# Substitutions in a nanobody designed against AlkB homolog 7

The target is AlkB homolog 7, a vertebrate member of the AlkB family of iron-dependent dioxygenases. Its binding site is formed by strands and loops that mix hydrophobic side chains with charged ones. All structures and binding outcomes described here are computed rather than measured.

Target sequence: MGWEWLLRARGSSGGRVSWGWGQGAIHGFRETEIAQWSEESREILQRVRDEAFPPGMSQLSLVHVLDLDKSGYIKPHIDSVKFCGCTIAGLSLLSSSVMRLVSEQNPEDWMDLLLPRRSLYILRGPARYEFTHEILKDEESFFDGQKIPRERRISVICRNLPILPAPT

Starting nanobody: QVQLQESGGGLVQAGGSLRLSCAASGSISSLKYVGWYRQAPGKEREQVAGIFLDGYTAYADSVKGRFTISRDNDTVYLQMNSLKPEDTAVYYCAAVERLFSSFTDEFDYWGQGTQVTVSS

Predicted complex (target, then binder):
């Protein structure tokens, strides 16, 4: 069964389509946030969650599904600390892409990650909080000097629950 | 556009209880998170409690065990028990329609606020 089935499961949440003129970090995409999944999709998601989250960690049941077209890209960003906890686990589907992490404190401290299709990535610690991450647009999409062409990419992102911020 | 309206504030003696309501115009089911915030005179606004669409709740340490956030179809509630004078503040509800598509911590909607006063 292909990972595309995961995205076409009978989730009940409405999807949103956004086109590339926006002020946000994500361009050329469709997205939805789904809590209810078919039995088959839940089994696959449970494997992701078992790999990424220790037993007893409270997790968000809402799963972010992001469908990025071949002209789409994601600008450098750090995910919300208000709504997302310390661990982000993303299943990267359909095509290979390059994720770039750049330290906010020291921009010369950066790295590129190749994300093959059907790969799982996990962001924790400094990678979660101190580095921006992005998906390179096609013109910039190289890994170790090799062109990694941008194609349609689907990511399925599980997150744990945030801790309420301390009083200021 | 969604508009949030708080109600249920008022004057209560220490040890008493109040129940705040946050009603949304339009469909509250489109809101993925609703939070309660409070601001006392001369202090910064602070988060009190929050509830996610899936029913998970979170509380500030200062209110844990005394306050309970809940929701039904159209309304989010904050049950405040064992109130103390330091709970005196204007209480606001705030909400977002999407958790993950914005990279800022800004809320999409804020209510106008309701005053809670706890006398000693």
């Amino acid at each position: 069964m292909g990972w595309e089935w995961l995205l076409r499961a009978r989730g009940s949440s409405g999807g949103r389509v956004s086109w590339g003129w926006g002020q946000g970090a994500i361009h050329g995409f469709r997205e939805t946030e789904i809590a209810q999944w078919s039995e088959e999709s839940r089994e696959i998601l449970q494997r992701v969650r078992d790999e990424a989250f220790p037993p007893g960690m409270s997790q968000l049941s809402l799963v972010h599904v992001l469908d990025l077209d071949k002209s789409g890209y994601i600008k450098p960003h750090i995910d919300s600390v208000k709504f997302c906890g310390c661990t982000i686990a993303g299943l990267s589907l359909l095509s290979s892409s390059v994720m770039r992490l750049v330290s906010e404190q020291n921009p010369e401290d950066w790295m590129d990650l190749l994300l093959p299709r059907r790969s799982l990535y996990i962001l924790r610690g400094p990678a979660r909080y101190e580095f921006t991450h992005e998906i390179l647009k096609d013109e910039e999409s190289f890994f170790d000097g090799q062109k990694i062409p941008r194609e349609r990419r689907i990511s399925v992102i599980c997150r744990n629950l945030p801790i309420l911020p301390a009083p200021t | 556009q969604v508009q949030l309206q708080e109600s249920g504030g008022g004057l209560v003696q220490a040890g008493g209880s109040l129940r705040l309501s946050c009603a949304a115009s339009g469909s509250i089911s489109s809101l993925k998170y609703v939070g309660w915030y409070r601001q006392a005179p001369g202090k910064e606004r602070e988060q009190v409690a929050g509830i996610f669409l899936d029913g998970y709740t979170a509380y500030a340490d200062s209110v844990k065990g005394r306050f309970t956030i809940s929701r039904d179809n159209d309304t989010v509630y904050l049950q405040m028990n064992s109130l103390k004078p330091e709970d005196t503040a204007v209480y606001y509800c705030a909400a977002v329609e999407r958790l993950f598509s914005s990279f800022t911590d800004e809320f999409d909607y804020w209510g106008q606020g309701t005053q809670v006063t706890v006398s000693s």

Numbering is sequential along each chain, with no antibody scheme applied. The nanobody's second binding loop, CDR2, lies against target Leu60, Ser61, Leu161, Pro162 and Leu164. CDR3 meets target Glu31, Glu33, His64, Lys82, Phe83 and Arg159, among others, while CDR1 touches target Leu62 and Phe83.

## Tyr56→Trp

The first mutant, Tyr56→Trp in CDR2, leaves predicted binding essentially unchanged. Both aromatic side chains rest against target Leu161, and the larger one finds no additional partner. The starting nanobody remains the best design so far.

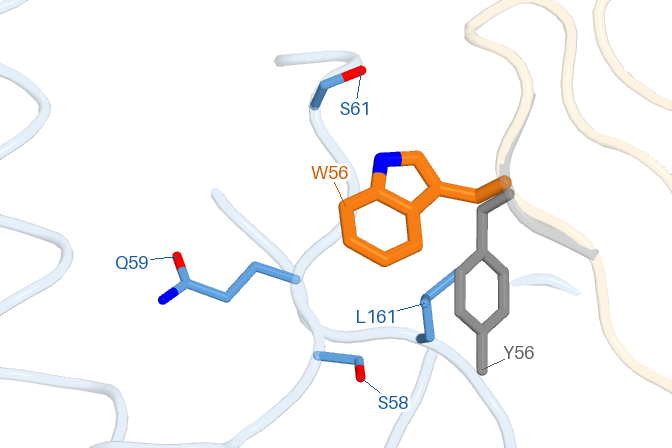
Tyr56→Trp, with the old side chain in gray, the new in orange and target Ser58, Gln59, Ser61 and Leu161 in blue. In every panel, a dashed line is a polar contact in that particular model; the text follows the consensus of the predictions, so the two can differ.

## Asp54→Tyr and Leu99→Met

With Asp54→Tyr in CDR2 and Leu99→Met in CDR3, predicted binding is about the same. Tyrosine gives up the aspartate's hydrogen bonds to target Ser61 and leans on target Ala35. Methionine keeps the backbone hydrogen bond to target Glu33 and the contact with Phe83, but trades Leu62 for Leu60. The substitutions may each be neutral or may offset one another. Neither is kept.

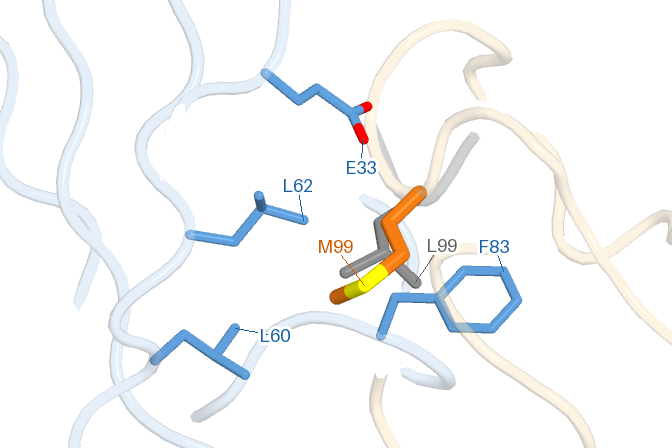
Leu99→Met beside target Glu33, Leu60, Leu62 and Phe83.

## Glu97→Asp

Glu97→Asp in CDR3 makes no appreciable difference to predicted binding. Either acid only grazes target Glu33, so shortening the side chain probably has little to disturb. Glu97 stays.

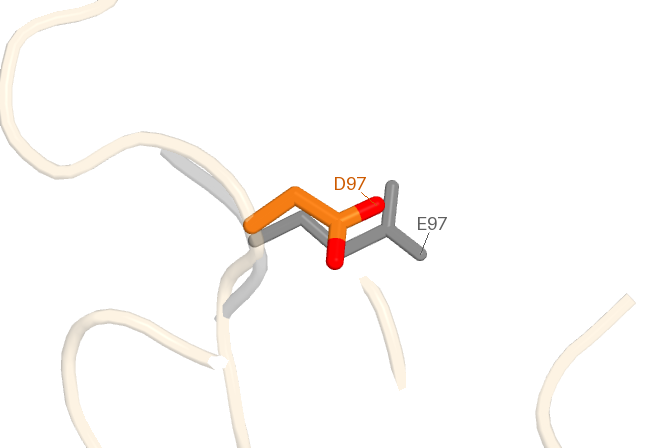
Glu97→Asp, with no target residue close enough to be drawn.

## Phe103→Ile

Predicted binding is effectively unchanged by Phe103→Ile in CDR3. The ring lies against target Ala25 and Ile26, whereas isoleucine just reaches Ala25. This suggests that the lost packing contributes little. The substitution is set aside.

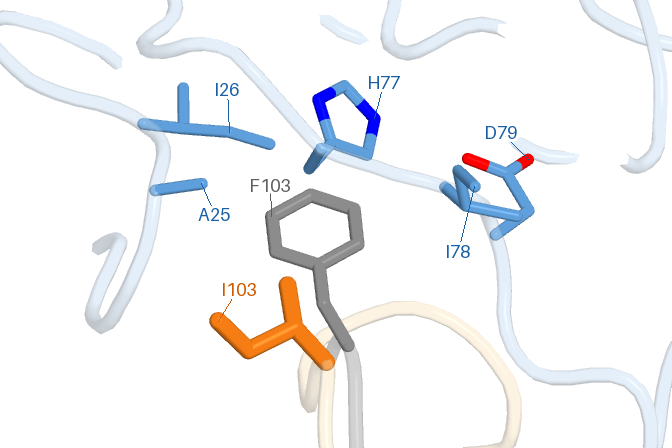
Phe103→Ile near target Ala25, Ile26 and His77.

## Phe107→Met

The CDR3 mutant Phe107→Met roughly matches the best design so far in predicted binding. Methionine contacts target Lys82 and Phe83 as the ring does, so a flexible hydrophobic chain appears sufficient here. Phe107 is retained.

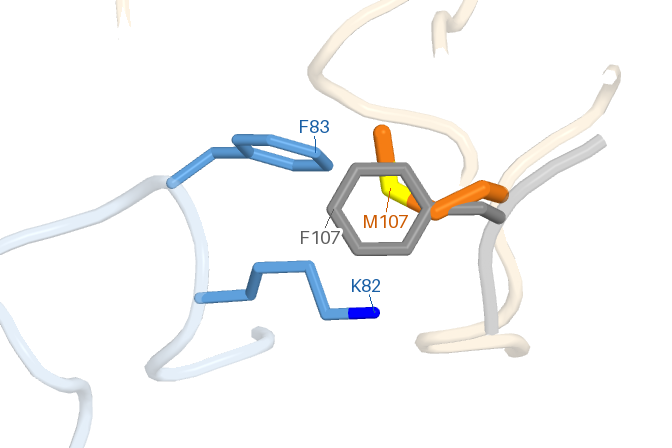
Phe107→Met beside target Lys82 and Phe83.

## Glu97→Asn

Glu97→Asn also leaves predicted binding unchanged. The neutral amide, like the acid, only brushes target Glu33, while binder Phe103 loses its contact with target Ala25. The charge at position 97 seems unimportant, and the substitution is not adopted.

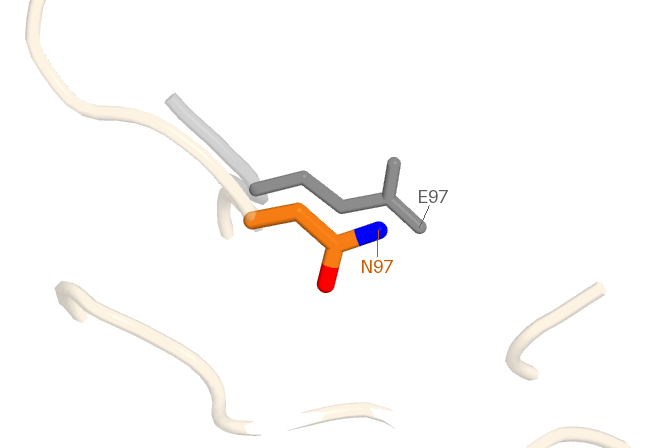
Glu97→Asn, with no target residue near enough to show.

## Phe100→Ile and Ser101→Thr

Combining Phe100→Ile and Ser101→Thr in CDR3 reduces predicted binding. Phe100 nestles among target Glu33, Leu60, Leu62, His64, Cys84 and Arg159. Of these, isoleucine keeps only Glu33 and His64, adding Glu31 and Thr32. Threonine exchanges the serine's hydrogen bond to target Glu31 for a backbone bond with Ser80 and contact with Phe83.

The nanobody also shifts on the target. Loss of the ring's packing is a plausible cause of the decline, although this mutant cannot separate the two substitutions. Both are discarded.

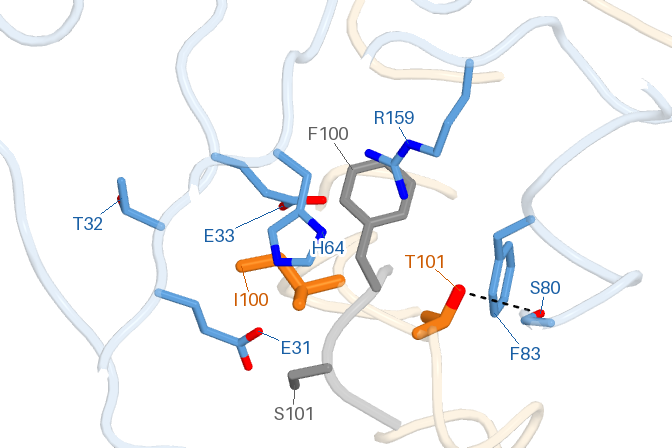
Phe100→Ile and Ser101→Thr among target Glu31, Glu33, His64, Ser80, Phe83 and Arg159.

## Ser101→Lys

Ser101→Lys in CDR3 improves predicted binding. Serine donates a hydrogen bond to target Glu31, which lysine scarcely touches. However, binder Ser102 now hydrogen-bonds to that glutamate, and binder Asp105 gains a salt bridge with target Lys82, although some packing on target Ser61 and Ala25 is lost.

The benefit may come from these rearrangements or from placing a positive charge near an acidic strand. This mutant becomes the best design so far.

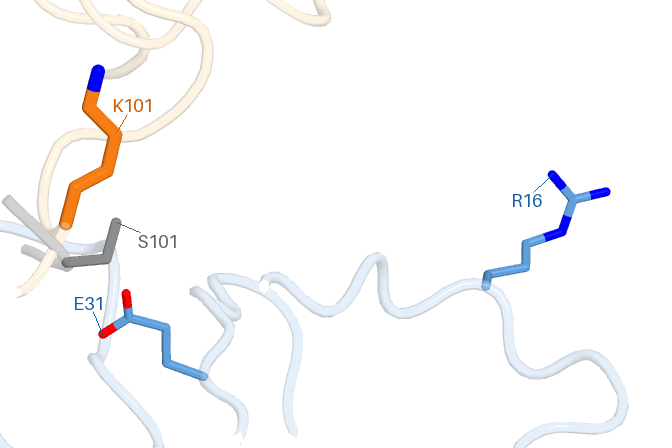
Ser101→Lys near target Arg16 and Glu31.

## Tyr56→Asp and Ala58→Val

Predicted binding is improved by Tyr56→Asp together with Ala58→Val, both in CDR2. Aspartate loses the tyrosine's contact with target Ser58, stays against Leu161 and accepts a hydrogen bond from the backbone of Ser61. Where alanine reaches only target Leu164, valine also covers Leu161 and Pro162, as suits a larger side chain on a hydrophobic surface.

Elsewhere, binder Lys32 forms a salt bridge with target Glu33, and target Leu62 engages binder Phe52 and Asp54 in place of Phe100. Either substitution could be responsible, and both are carried forward with Lys101.

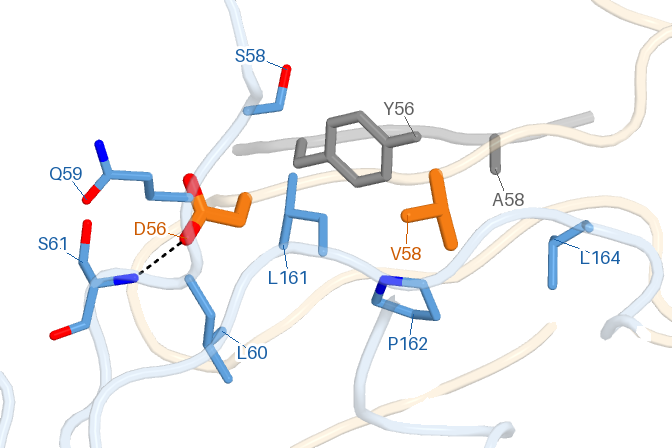
Tyr56→Asp and Ala58→Val beside target Ser58, Ser61, Leu161, Pro162 and Leu164.

## Phe100→Met

With Phe100→Met, predicted binding is reduced. Methionine preserves the backbone hydrogen bond to target Glu33 and the contacts with His64 and Arg159, but packs against Asp79 instead of Glu33. The salt bridge from binder Asp105 to target Lys82 disappears, as does the hydrogen bond from binder Asp54 to target Leu62.

Taken with the isoleucine mutant, this suggests that the site favors a flat aromatic ring over hydrophobicity alone. Phe100 stays.

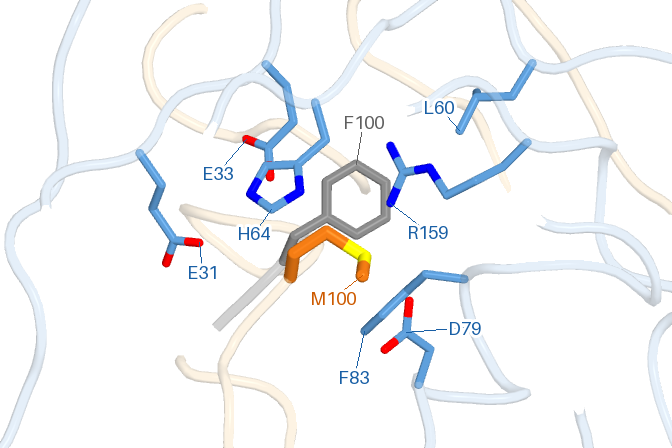
Phe100→Met among target Glu33, His64, Asp79 and Arg159.

## Tyr33→Met

Tyr33→Met in CDR1 has little effect on predicted binding. Tyrosine packs against target Phe83, which methionine only skims. CDR2 loses contacts with target Ser61 and Leu62, while CDR3 gains packing against target Glu33 and Leu62, perhaps in compensation. Tyr33 is retained.

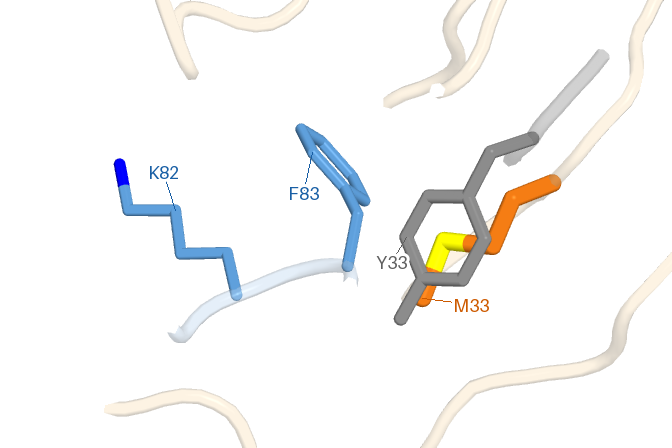
Tyr33→Met near target Lys82 and Phe83.

## Ser30→Arg

The CDR1 substitution Ser30→Arg leaves predicted binding unchanged. Neither side chain makes lasting contact with the target, so the added charge apparently finds no partner. It is not kept.

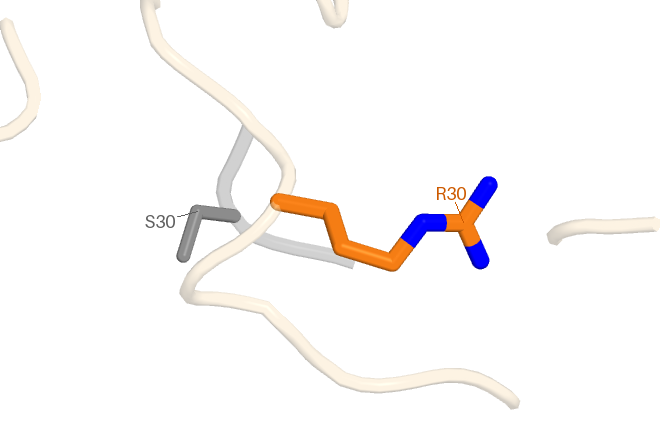
Ser30→Arg, with no target residue within drawing range.

## Leu99→Trp

Leu99→Trp in CDR3 reduces predicted binding. Leucine fits against target Glu33, Leu62 and Phe83, whereas tryptophan touches only Glu33. The nanobody moves, and target Glu33 loses its hydrogen bonds to the backbone of binder residues 99 and 100. Salt bridges from binder Lys32 to target Glu33 and from binder Arg98 to target Glu31 also break.

Since the slimmer methionine is tolerated in an earlier mutant, the indole is probably too bulky. Leu99 stays.

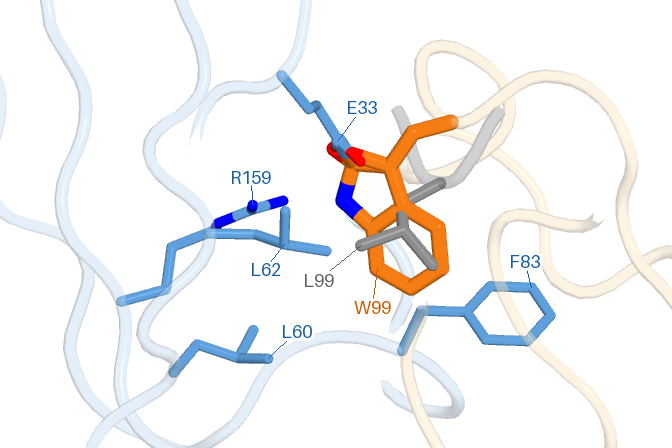
Leu99→Trp among target Glu33, Leu60, Leu62, Phe83 and Arg159.

## Arg98→Gln and Phe100→Glu

When CDR3 carries Arg98→Gln and Phe100→Glu, predicted binding is reduced. Glutamine loses the arginine's salt bridge with target Glu31 and its contact with Gly20. The new glutamate pairs with target Arg159 but sits close to the like charges of Glu33 and Asp79. Target Glu33 again loses its bonds to binder Lys32 and the CDR3 backbone.

Charge repulsion, the missing ring and the missing arginine could all contribute. Neither substitution is adopted.

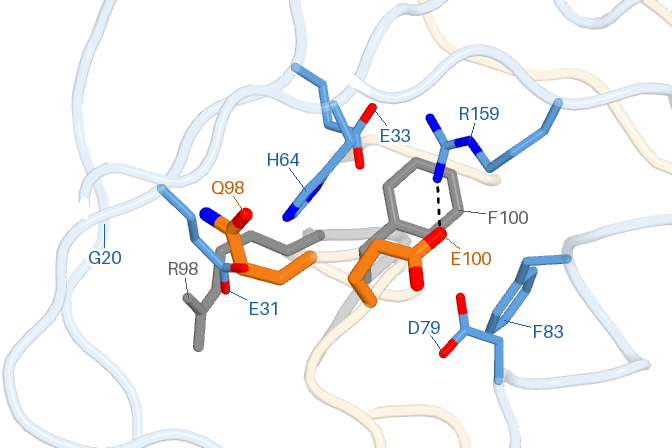
Arg98→Gln and Phe100→Glu near target Gly20, Glu31, Glu33, Asp79 and Arg159.

## Asp54→Ala

Asp54→Ala in CDR2 improves predicted binding. Aspartate hydrogen-bonds to target Ser61 and the backbone of Leu62, while alanine makes only glancing contact with these residues and Ala35. Binder Asp56 now settles against target Ser61.

The contacts alone do not explain the gain. Removing the carboxylate may relieve repulsion from Asp56, which is absent in the earlier Asp54→Tyr mutant. Ala54 joins the best design so far.

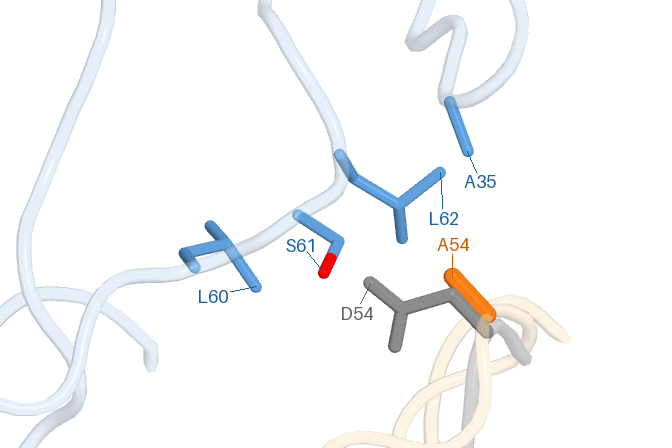
Asp54→Ala beside target Ala35, Leu60, Ser61 and Leu62.

## Ser102→Gly

Predicted binding holds steady with Ser102→Gly in CDR3. By this stage the serine only lightly touches target Phe29, Glu31 and His77, and glycine still brushes Glu31, so there seems little to lose. Ser102 is retained.

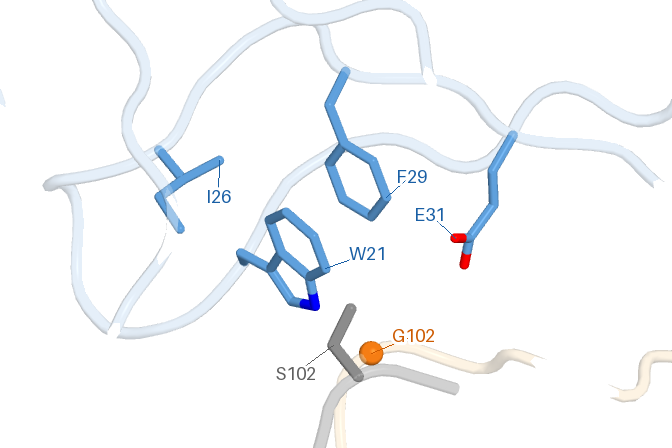
Ser102→Gly near target Trp21, Ile26, Phe29 and Glu31.

## The design with Asp54→Ala, Tyr56→Asp, Ala58→Val and Ser101→Lys

The best design overall carries these four substitutions. Its predicted binding is greatly improved over the starting nanobody, and its interface is modelled with confidence.

Final nanobody: QVQLQESGGGLVQAGGSLRLSCAASGSISSLKYVGWYRQAPGKEREQVAGIFLAGDTVYADSVKGRFTISRDNDTVYLQMNSLKPEDTAVYYCAAVERLFKSFTDEFDYWGQGTQVTVSS

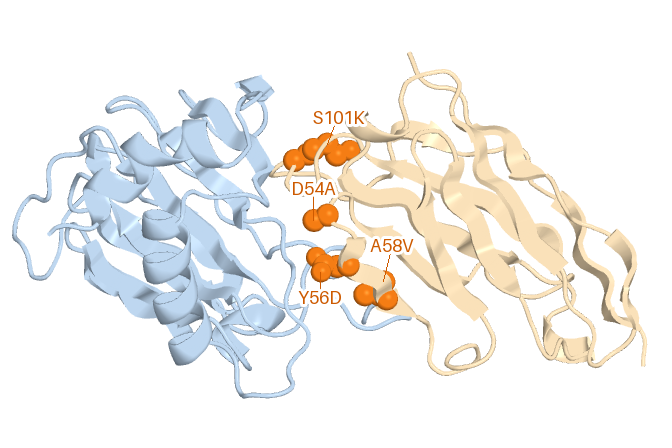
The final complex, with the target in pale blue, the nanobody in pale orange and the substituted side chains as orange spheres.

## What the predictions favor

The predictions favor a CDR3 anchored by a medium-sized hydrophobic residue at position 99 and phenylalanine at 100, both hydrogen-bonding through their backbone to target Glu33. Positive side chains, as in binder Lys32, Arg98 and Lys101, appear to suit the acidic strand bearing target Glu31 and Glu33. Binder Asp105 pairs with target Lys82, while hydrophobic residues, including either phenylalanine or methionine at 107, cover target Phe83.

In CDR2, the favored combination is a small neutral residue at 54, aspartate at 56 to hydrogen-bond with target Ser61, and Phe52 and Val58 against the hydrophobic patch around target Leu161. Binder positions 30, 33, 97, 102 and 103 tolerate the substitutions tried, without gain.

The predictions argue against a bulky residue at 99, loss of the ring at 100, acids at both 54 and 56, and probably added negative charge facing target Glu33 and Asp79.